The target was the zinc metalloproteinase/disintegrin of Gloydius halys, represented by this sequence: EAGEDCDCGAPANPCCDAATCKLRPGAQCAEGLCCDQCRFMKEGTICRMARGDDMDDYCNGISAGCPRNPFHA

The starting binder was a 124-residue nanobody (VHH): QVQLVESGGGLVQAGGSLRLSCAASGFTFDNNVMGWYRQAPGKQRELVAAITTNGNTHYGDSVKGRFTISRGNAKNTVYLQMNSLSVEDTAVYYCARKRLTYRSTSPEPEFDYWGQGTQVTVSS

The site lay on target loops spanning Cys16 to Gly32, Phe40 to Glu43 and Asn60 to Pro67. Numbering is sequential along each chain and follows no antibody scheme. All structures and outcomes here are model predictions, plausible but untested by experiment. Each mutant was made from, and compared with, the best binder so far, called the baseline.

## Mutant 1: T53S/H58Y/R103V

Thr53 and His58 in CDR2 and Arg103 in CDR3 had no assignable contacts, because the starting binder could not be placed reliably. Once T53S/H58Y/R103V was adopted, the binder was predicted to bind more tightly, and it became the baseline.

Val103 nestled among target Cys16, Cys21, Leu23, Ala30 and Glu31, with a main-chain hydrogen bond to Cys21. Tyr58 rested on target Asn60 and Ile62, while Ser53 only grazed target Gln28. Valine plausibly suited its largely nonpolar surroundings better than a long, charged arginine, although no change was tested alone.

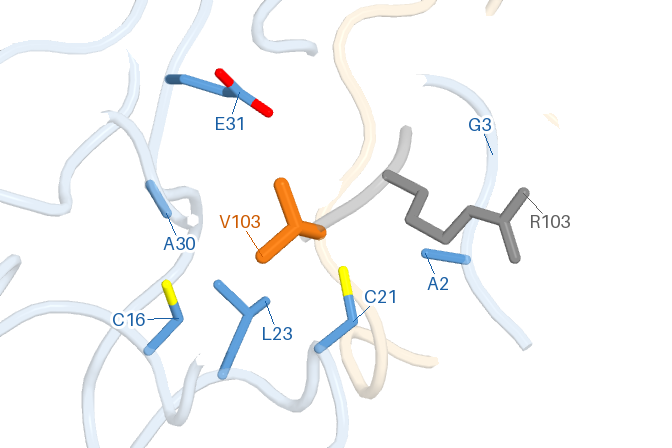
R103V, with the old side chain in gray, the new in orange, and target residues including Cys16, Cys21 and Leu23 in blue. In every panel, a dashed line is a polar contact in that particular model; the discussion ignores those that don't recur across predictions.

## Mutant 2: F29Y/T52S

Phe29 in CDR1 had no lasting contact, whereas Thr52 in CDR2 lay against target Phe40 and Ile62. For the binder carrying F29Y/T52S, predicted association was favored over the baseline, and both changes were kept.

Tyr29 remained unengaged, and Ser52 only brushed the target. Elsewhere, binder Asn31 gained a hydrogen bond to the backbone of target Ala27, and Val103 reached target Cys6. The smaller serine may have let neighboring loops settle.

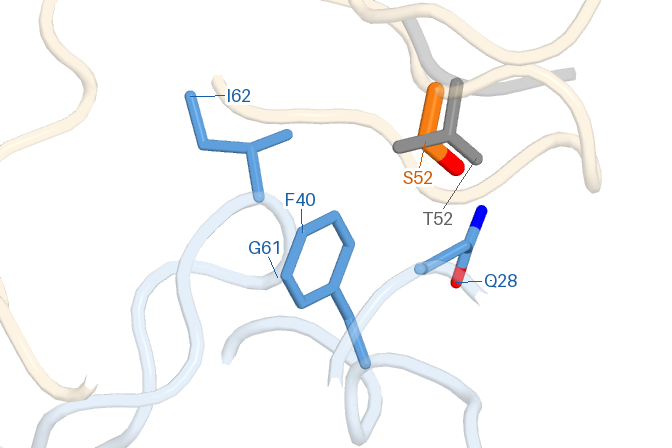
T52S beside target Gln28, Phe40 and Ile62.

## Mutant 3: Y29L/V103R/S104D

Tyr29 had no steady partner, Val103 occupied the patch around target Cys21, and CDR3 Ser104 skimmed target Glu31 and Ala64. When Y29L/V103R/S104D was modeled, the complex was destabilized, so the baseline stood.

Arg103 kept none of valine's contacts, and binder Asn31 and Asn56 lost hydrogen bonds to the target backbone. Vacating the nonpolar patch was a likely cause, though placing Asp104 near the similarly charged target Glu31 may have contributed.

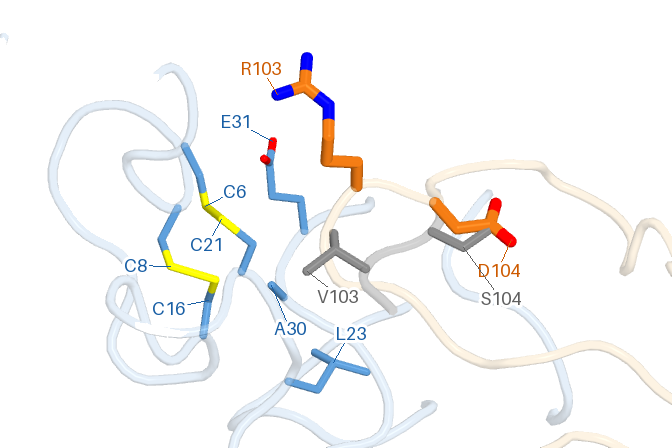
V103R/S104D with target Cys21, Leu23, Ala30 and Glu31.

## Mutant 4: K98A

Lys98 in CDR3 made no persistent target contact. Engineered into the baseline, K98A probably loosened predicted binding and was not kept.

Ala98 was equally unengaged. Binder Asn31 and Val33 gained contacts while Tyr102 and Val103 lost some, suggesting an indirect effect on the loops without clearly explaining the result.

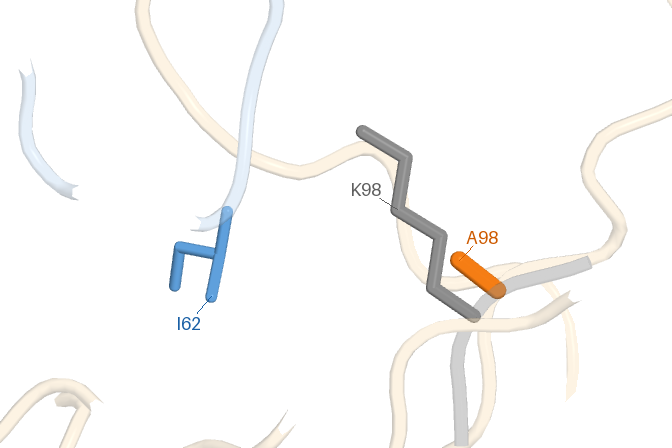
K98A with target Ile62.

## Mutant 5: S52A/Y58H/V103R

Ser52 lightly touched target Gln28, Phe40 and Ile62, Tyr58 covered target Asn60 and Ile62, and Val103 held the nonpolar patch. Binding was evaluated for S52A/Y58H/V103R, which hurt it in the model, and the mutant was dropped.

The binder shifted position. Ala52 met target Phe40 and His58 hydrogen-bonded to target Glu43, but Arg103 only grazed target Asp5. The salt bridge from framework Lys64 to target Glu43 disappeared, as did the main-chain bond from Thr101 to target Leu23. Arginine again seemed unable to anchor CDR3.

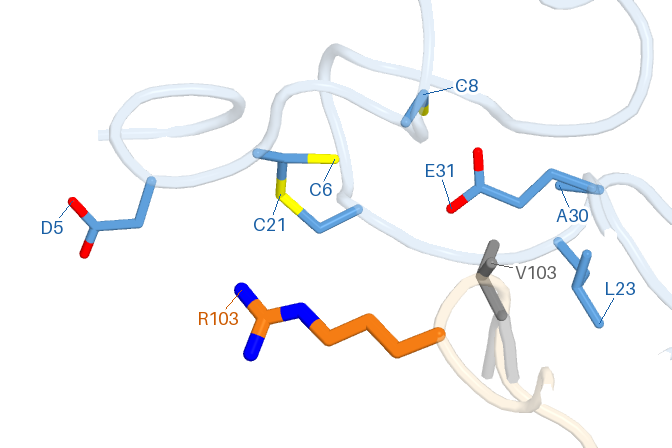
V103R with target Asp5, Cys21 and Leu23.

## Mutant 6: V33H/L100Y/P109L

Val33 in CDR1 and Pro109 in CDR3 both contacted target Ile62, while CDR3 Leu100 lay against target Gln28 and Phe40. Predicted binding strength for V33H/L100Y/P109L was far lower than for the baseline, which was retained.

No reliable binding arrangement emerged. Each replacement was larger, so crowding around target Phe40 and Ile62 was a possible cause.

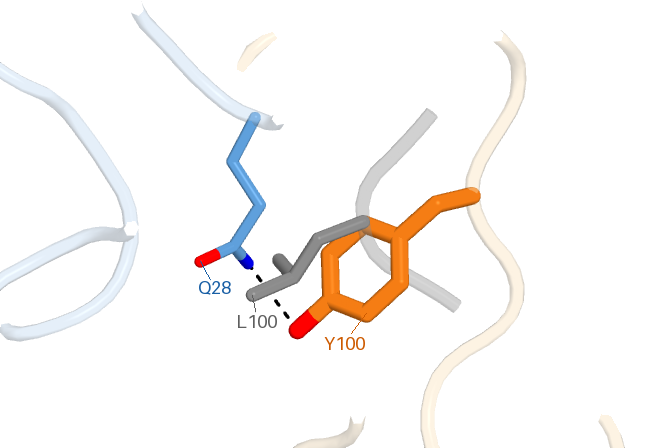
L100Y near target Gln28, with the old binder superposed on the new pose.

## Mutant 7: T101R

Thr101 in CDR3 formed a main-chain hydrogen bond with target Leu23. With T101R in place, the binder was predicted to bind about as before, and the baseline was unchanged.

Arg101 preserved that bond but brought its positive charge near target Lys22. The position was probably tolerant because the bond did not involve the side chain, and new contacts elsewhere may have offset any repulsion.

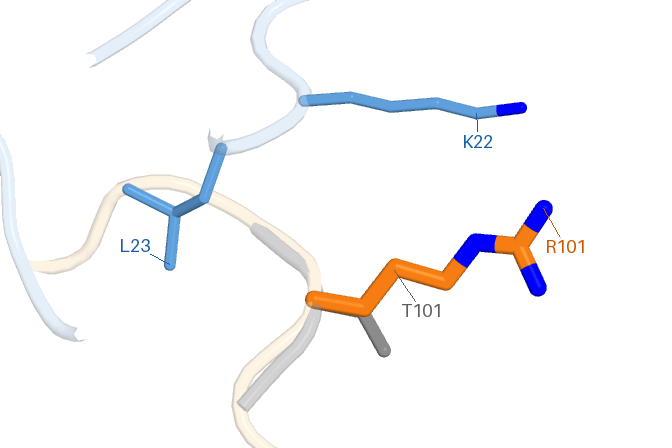
T101R beside target Lys22 and Leu23.

## Mutant 8: N56W/Y102N/V103Y

Asn56 in CDR2 hydrogen-bonded to the backbone of target Phe40, Met41 and Gly61. In CDR3, Tyr102 leaned on target Ala2 and Lys22, and Val103 filled the nonpolar patch. For the binder carrying N56W/Y102N/V103Y, computed association was strongly disfavored, and the changes were discarded.

The mutant could not be placed with confidence. Tryptophan cannot reproduce the hydrogen bonding of a small amide, and tyrosine may have been too large at position 103, but these effects could not be separated.

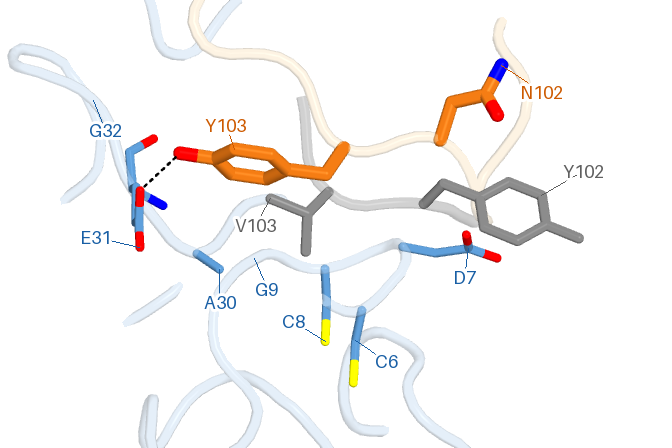
Y102N/V103Y with target Cys6, Cys8, Ala30 and Glu31.

## Mutant 9: N31V

Asn31 in CDR1 hydrogen-bonded to the backbone of target Ala27. When N31V was modeled, the complex was destabilized, so asparagine stayed.

Val31 lay against target Gly26 and Ala27 without that bond, and Leu100 lost contact with target Phe40. This single change suggested that the target backbone here preferred a polar partner to added nonpolar contact.

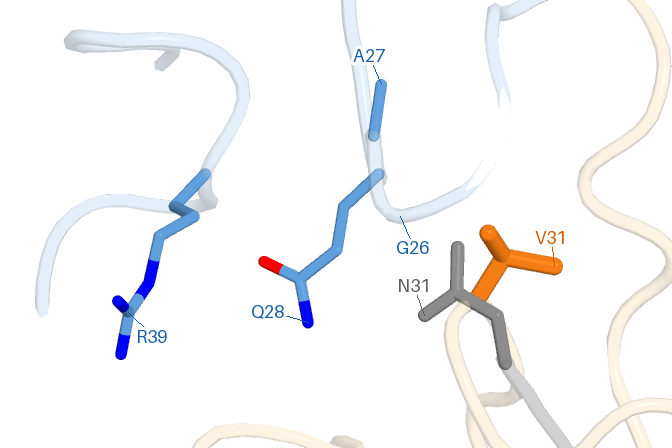
N31V beside target Gly26, Ala27 and Gln28.

## Mutant 10: R99D

Arg99 in CDR3 had no stable contact with the target. Engineered into the baseline, R99D tightened predicted binding and was carried forward.

Asp99 had no partner either, and Val103 lost its contacts with target Cys6 and Glu31, so the contacts did not explain the gain. Reversing the charge beside binder Arg97 and Lys98 may have favored the bound shape of the loop.

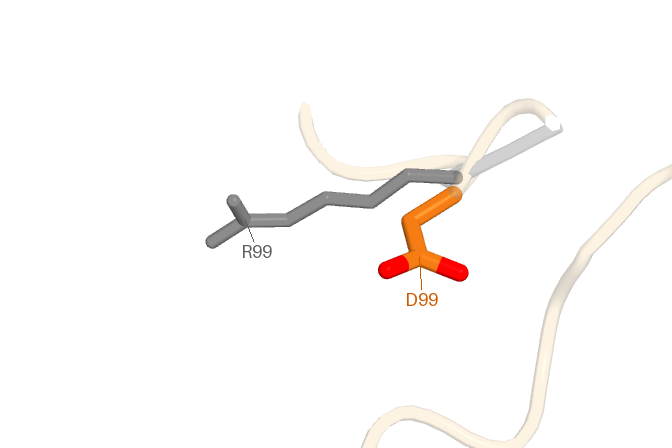
R99D, with no target residue near enough to be drawn.

## Mutant 11: S53G/K98A

Ser53 grazed target Gln28, and Lys98 had no steady partner. Binding was evaluated for S53G/K98A, which neither helped nor hurt in the model, and the baseline stood.

Gly53 still grazed the same residue. Val103 lost its packing and hydrogen bond with target Cys21, and Val33 left target Ile62, while Thr101 gained contact with target Lys22. The contacts did not explain why these losses were tolerated, and any cost of K98A was not apparent in this setting.

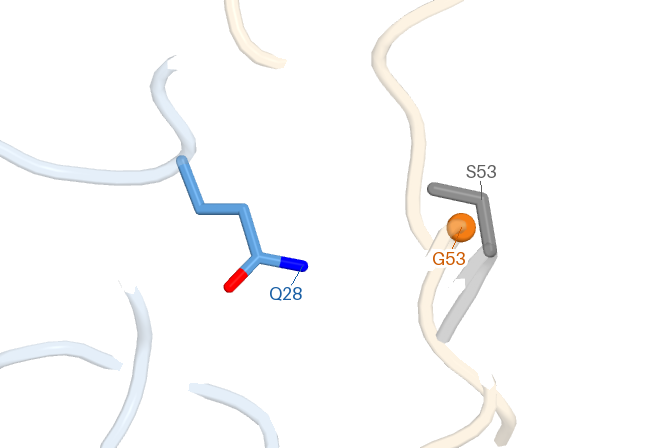
S53G beside target Gln28.

## Mutant 12: L100Q/Y102W

Leu100 rested on target Gln28 and Phe40, and Tyr102 on target Lys22. Computed binding strength for L100Q/Y102W was lower than for the baseline, so neither change was kept.

Gln100 retained both partners and added a hydrogen bond to the backbone of target Gln28, while Trp102 spread over target Glu4, Cys21 and Lys22. Burying a polar amide against target Phe40 may have cost more than the added contacts returned, although tryptophan could also have been responsible.

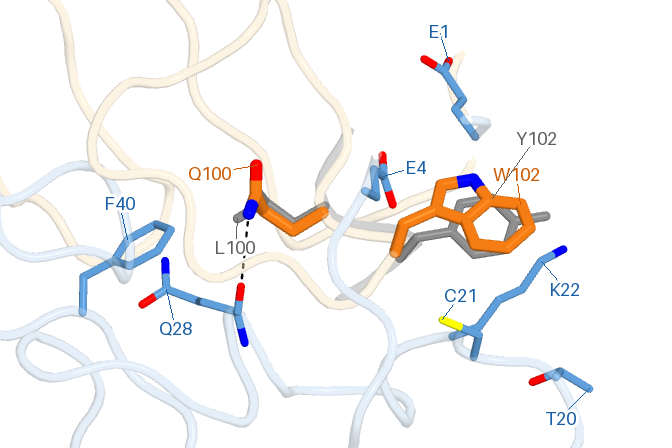
L100Q/Y102W with target Glu4, Lys22, Gln28 and Phe40.

## Mutant 13: S52Q/P107N

Ser52 brushed target Gln28 and Ile62. Pro107 in CDR3 sat against target Gly65 and Pro67, its backbone hydrogen-bonded to target Asn60 and Ser63. With S52Q/P107N in place, the binder was predicted to bind much more loosely, and the baseline was retained.

Asn107 kept proline's contacts and added target Cys66, while Gln52 hydrogen-bonded to target Gly26, Ala27 and Gln28. However, binder Asn31 lost its hydrogen bond, and Val33 and Ala50 both left target Ile62. The long glutamine may have made its bonds by displacing better-placed neighbors.

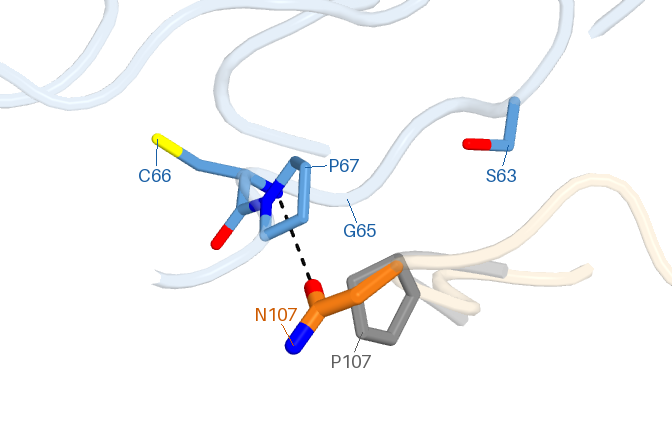
P107N beside target Ser63, Gly65, Cys66 and Pro67.

## Mutant 14: Y58G/Y102G/S106G

Tyr58 covered target Asn60 and Ile62, Tyr102 contacted target Lys22, and CDR3 Ser106 shared a main-chain hydrogen bond with target Gly65. For the binder carrying Y58G/Y102G/S106G, predicted association was strongly disfavored, and the mutant was dropped.

No dependable pose remained. The glycines presumably removed useful aromatic surface and made the loops more flexible.

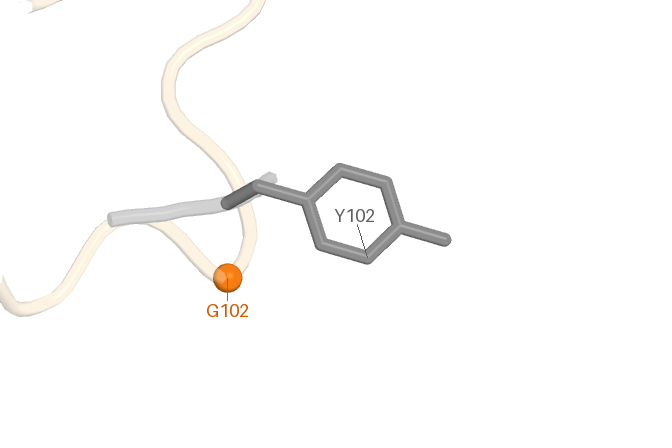
Y102G, with the old binder superposed on the new pose and no target residue near enough to be drawn.

## Mutant 15: Y29M/L100Q/S104M

Tyr29 had no lasting contact, Leu100 lay on target Gln28 and Phe40, and Ser104 skimmed target Glu31 and Ala64. When Y29M/L100Q/S104M was modeled, the complex was greatly destabilized, and the baseline stood.

The pose was too uncertain to assign contacts. The recurrence of L100Q in a poorer mutant was consistent with a preference for leucine, but the methionines could not be ruled out.

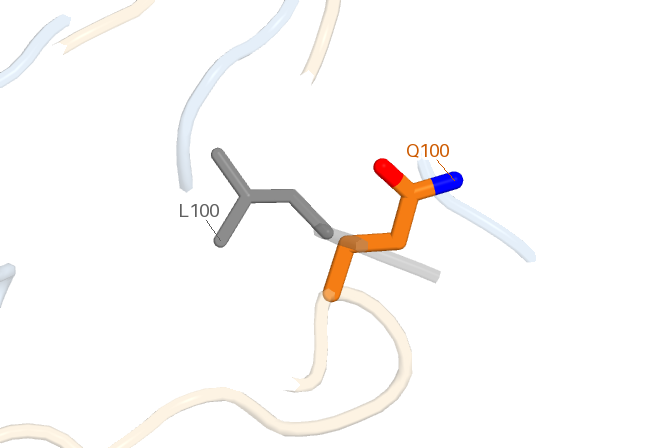
L100Q, with the old binder overlaid on the new pose and no target residue within drawing range.

## Mutant 16: Y58G/V103R

Tyr58 engaged target Asn60 and Ile62, and Val103 engaged target Cys16, Cys21, Leu23 and Ala30. Engineered into the baseline, Y58G/V103R greatly loosened predicted binding and was discarded.

The binder no longer had a well-defined placement, probably because packing was removed from two parts of the site at once.

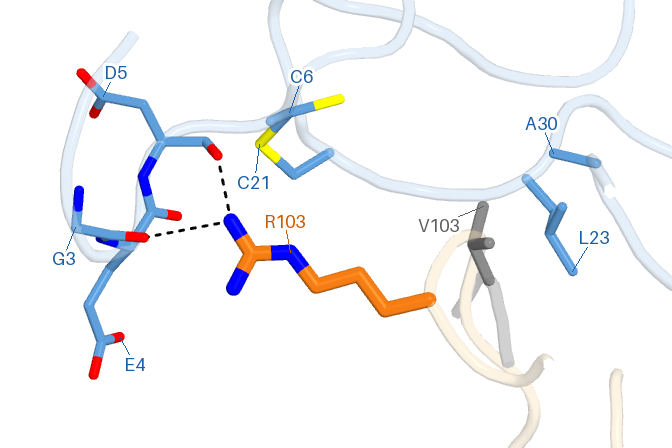
V103R with target Asp5, Cys21, Leu23 and Ala30.

## Mutant 17: Y58H/T101R/S106G

Tyr58 lay on target Asn60 and Ile62, while Thr101 and Ser106 made main-chain bonds with target Leu23 and Gly65, respectively. Binding was evaluated for Y58H/T101R/S106G, which hurt it in the model, so the baseline was kept.

Both main-chain bonds survived, and His58 added hydrogen bonds to target Glu43 and Asn60. However, Val33 and Ala50 left target Ile62, and Asn56 lost its bond to target Phe40. Since T101R alone had been neutral earlier, the smaller ring or the flexible glycine was the likelier cause.

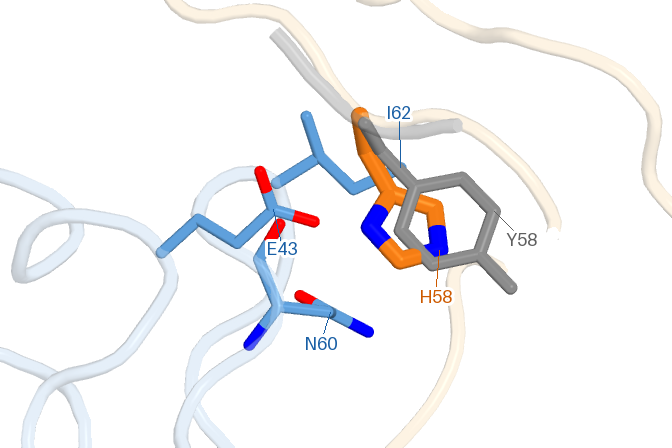
Y58H beside target Glu43, Asn60 and Ile62.

## Mutant 18: Y59Q/V103F/P109Y

Tyr59 in CDR2 grazed target Glu43, Val103 occupied the nonpolar patch, and Pro109 contacted target Ile62. Predicted binding strength for Y59Q/V103F/P109Y was far lower than for the baseline, and the changes were not kept.

Gln59 remained peripheral, Phe103 reached target Cys8 and Gly9 but left Leu23, and Tyr109 hydrogen-bonded to target Asn60. The intervening binder residues Thr105, Ser106 and Pro107 lost interactions with target Glu31, Gly65 and Asn60, respectively. The bulky rings may have pried this stretch of CDR3 away.

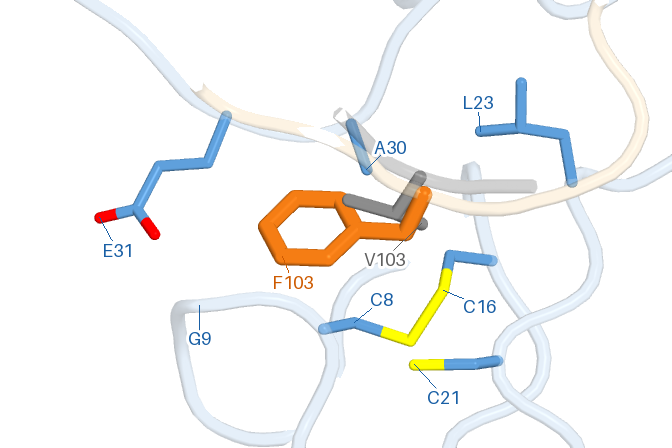
V103F among target Cys8, Gly9, Cys16, Cys21 and Leu23.

## The resulting design

Mutant 10 was the best overall, combining F29Y/T52S/T53S/H58Y/R99D/R103V. It was predicted to bind far better than the starting nanobody, with moderate confidence in its interface.

Its sequence was: QVQLVESGGGLVQAGGSLRLSCAASGFTYDNNVMGWYRQAPGKQRELVAAISSNGNTYYGDSVKGRFTISRGNAKNTVYLQMNSLSVEDTAVYYCARKDLTYVSTSPEPEFDYWGQGTQVTVSS

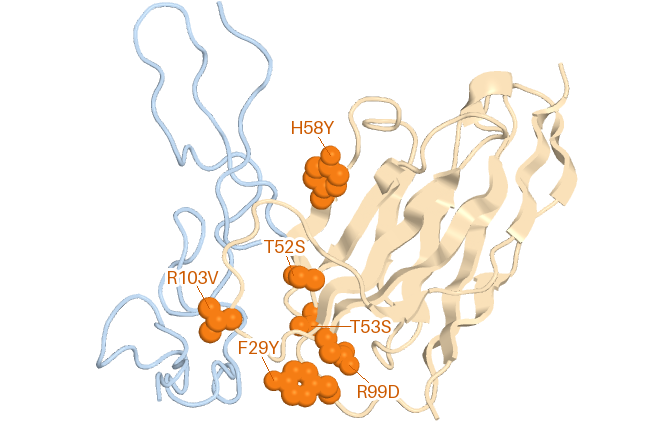
The whole final complex, with the target in pale blue, the binder in pale orange and side chains that differ from the start as orange spheres.

## What the predictions favored

The predictions favored a compact nonpolar side chain at binder position 103, with valine fitting against target Cys16, Cys21, Leu23 and Ala30. They also favored binder Val33, Ala50, Tyr58 and Pro109 around target Ile62, Leu100 against target Phe40, Tyr102 against target Lys22, and a small residue at position 52.

Polar contacts completed the interface. Binder Asn31 and Asn56 bonded to the target backbone, Asn54 to target Gln28, and Lys64 paired with target Glu43. CDR3 bonded through its main chain at positions 101, 103, 106 and 107, and aspartate was preferred to arginine at position 99 despite making no steady contact.

The predictions disfavored valine at binder position 31. They also disfavored combinations that placed arginine or an aromatic ring at 103, glutamine at 52 or 100, glycine in place of the contacting tyrosines, or added bulk at 33, 100 and 109, although individual contributions there remained uncertain. New hydrogen bonds did not appear to compensate for disturbing the existing packing.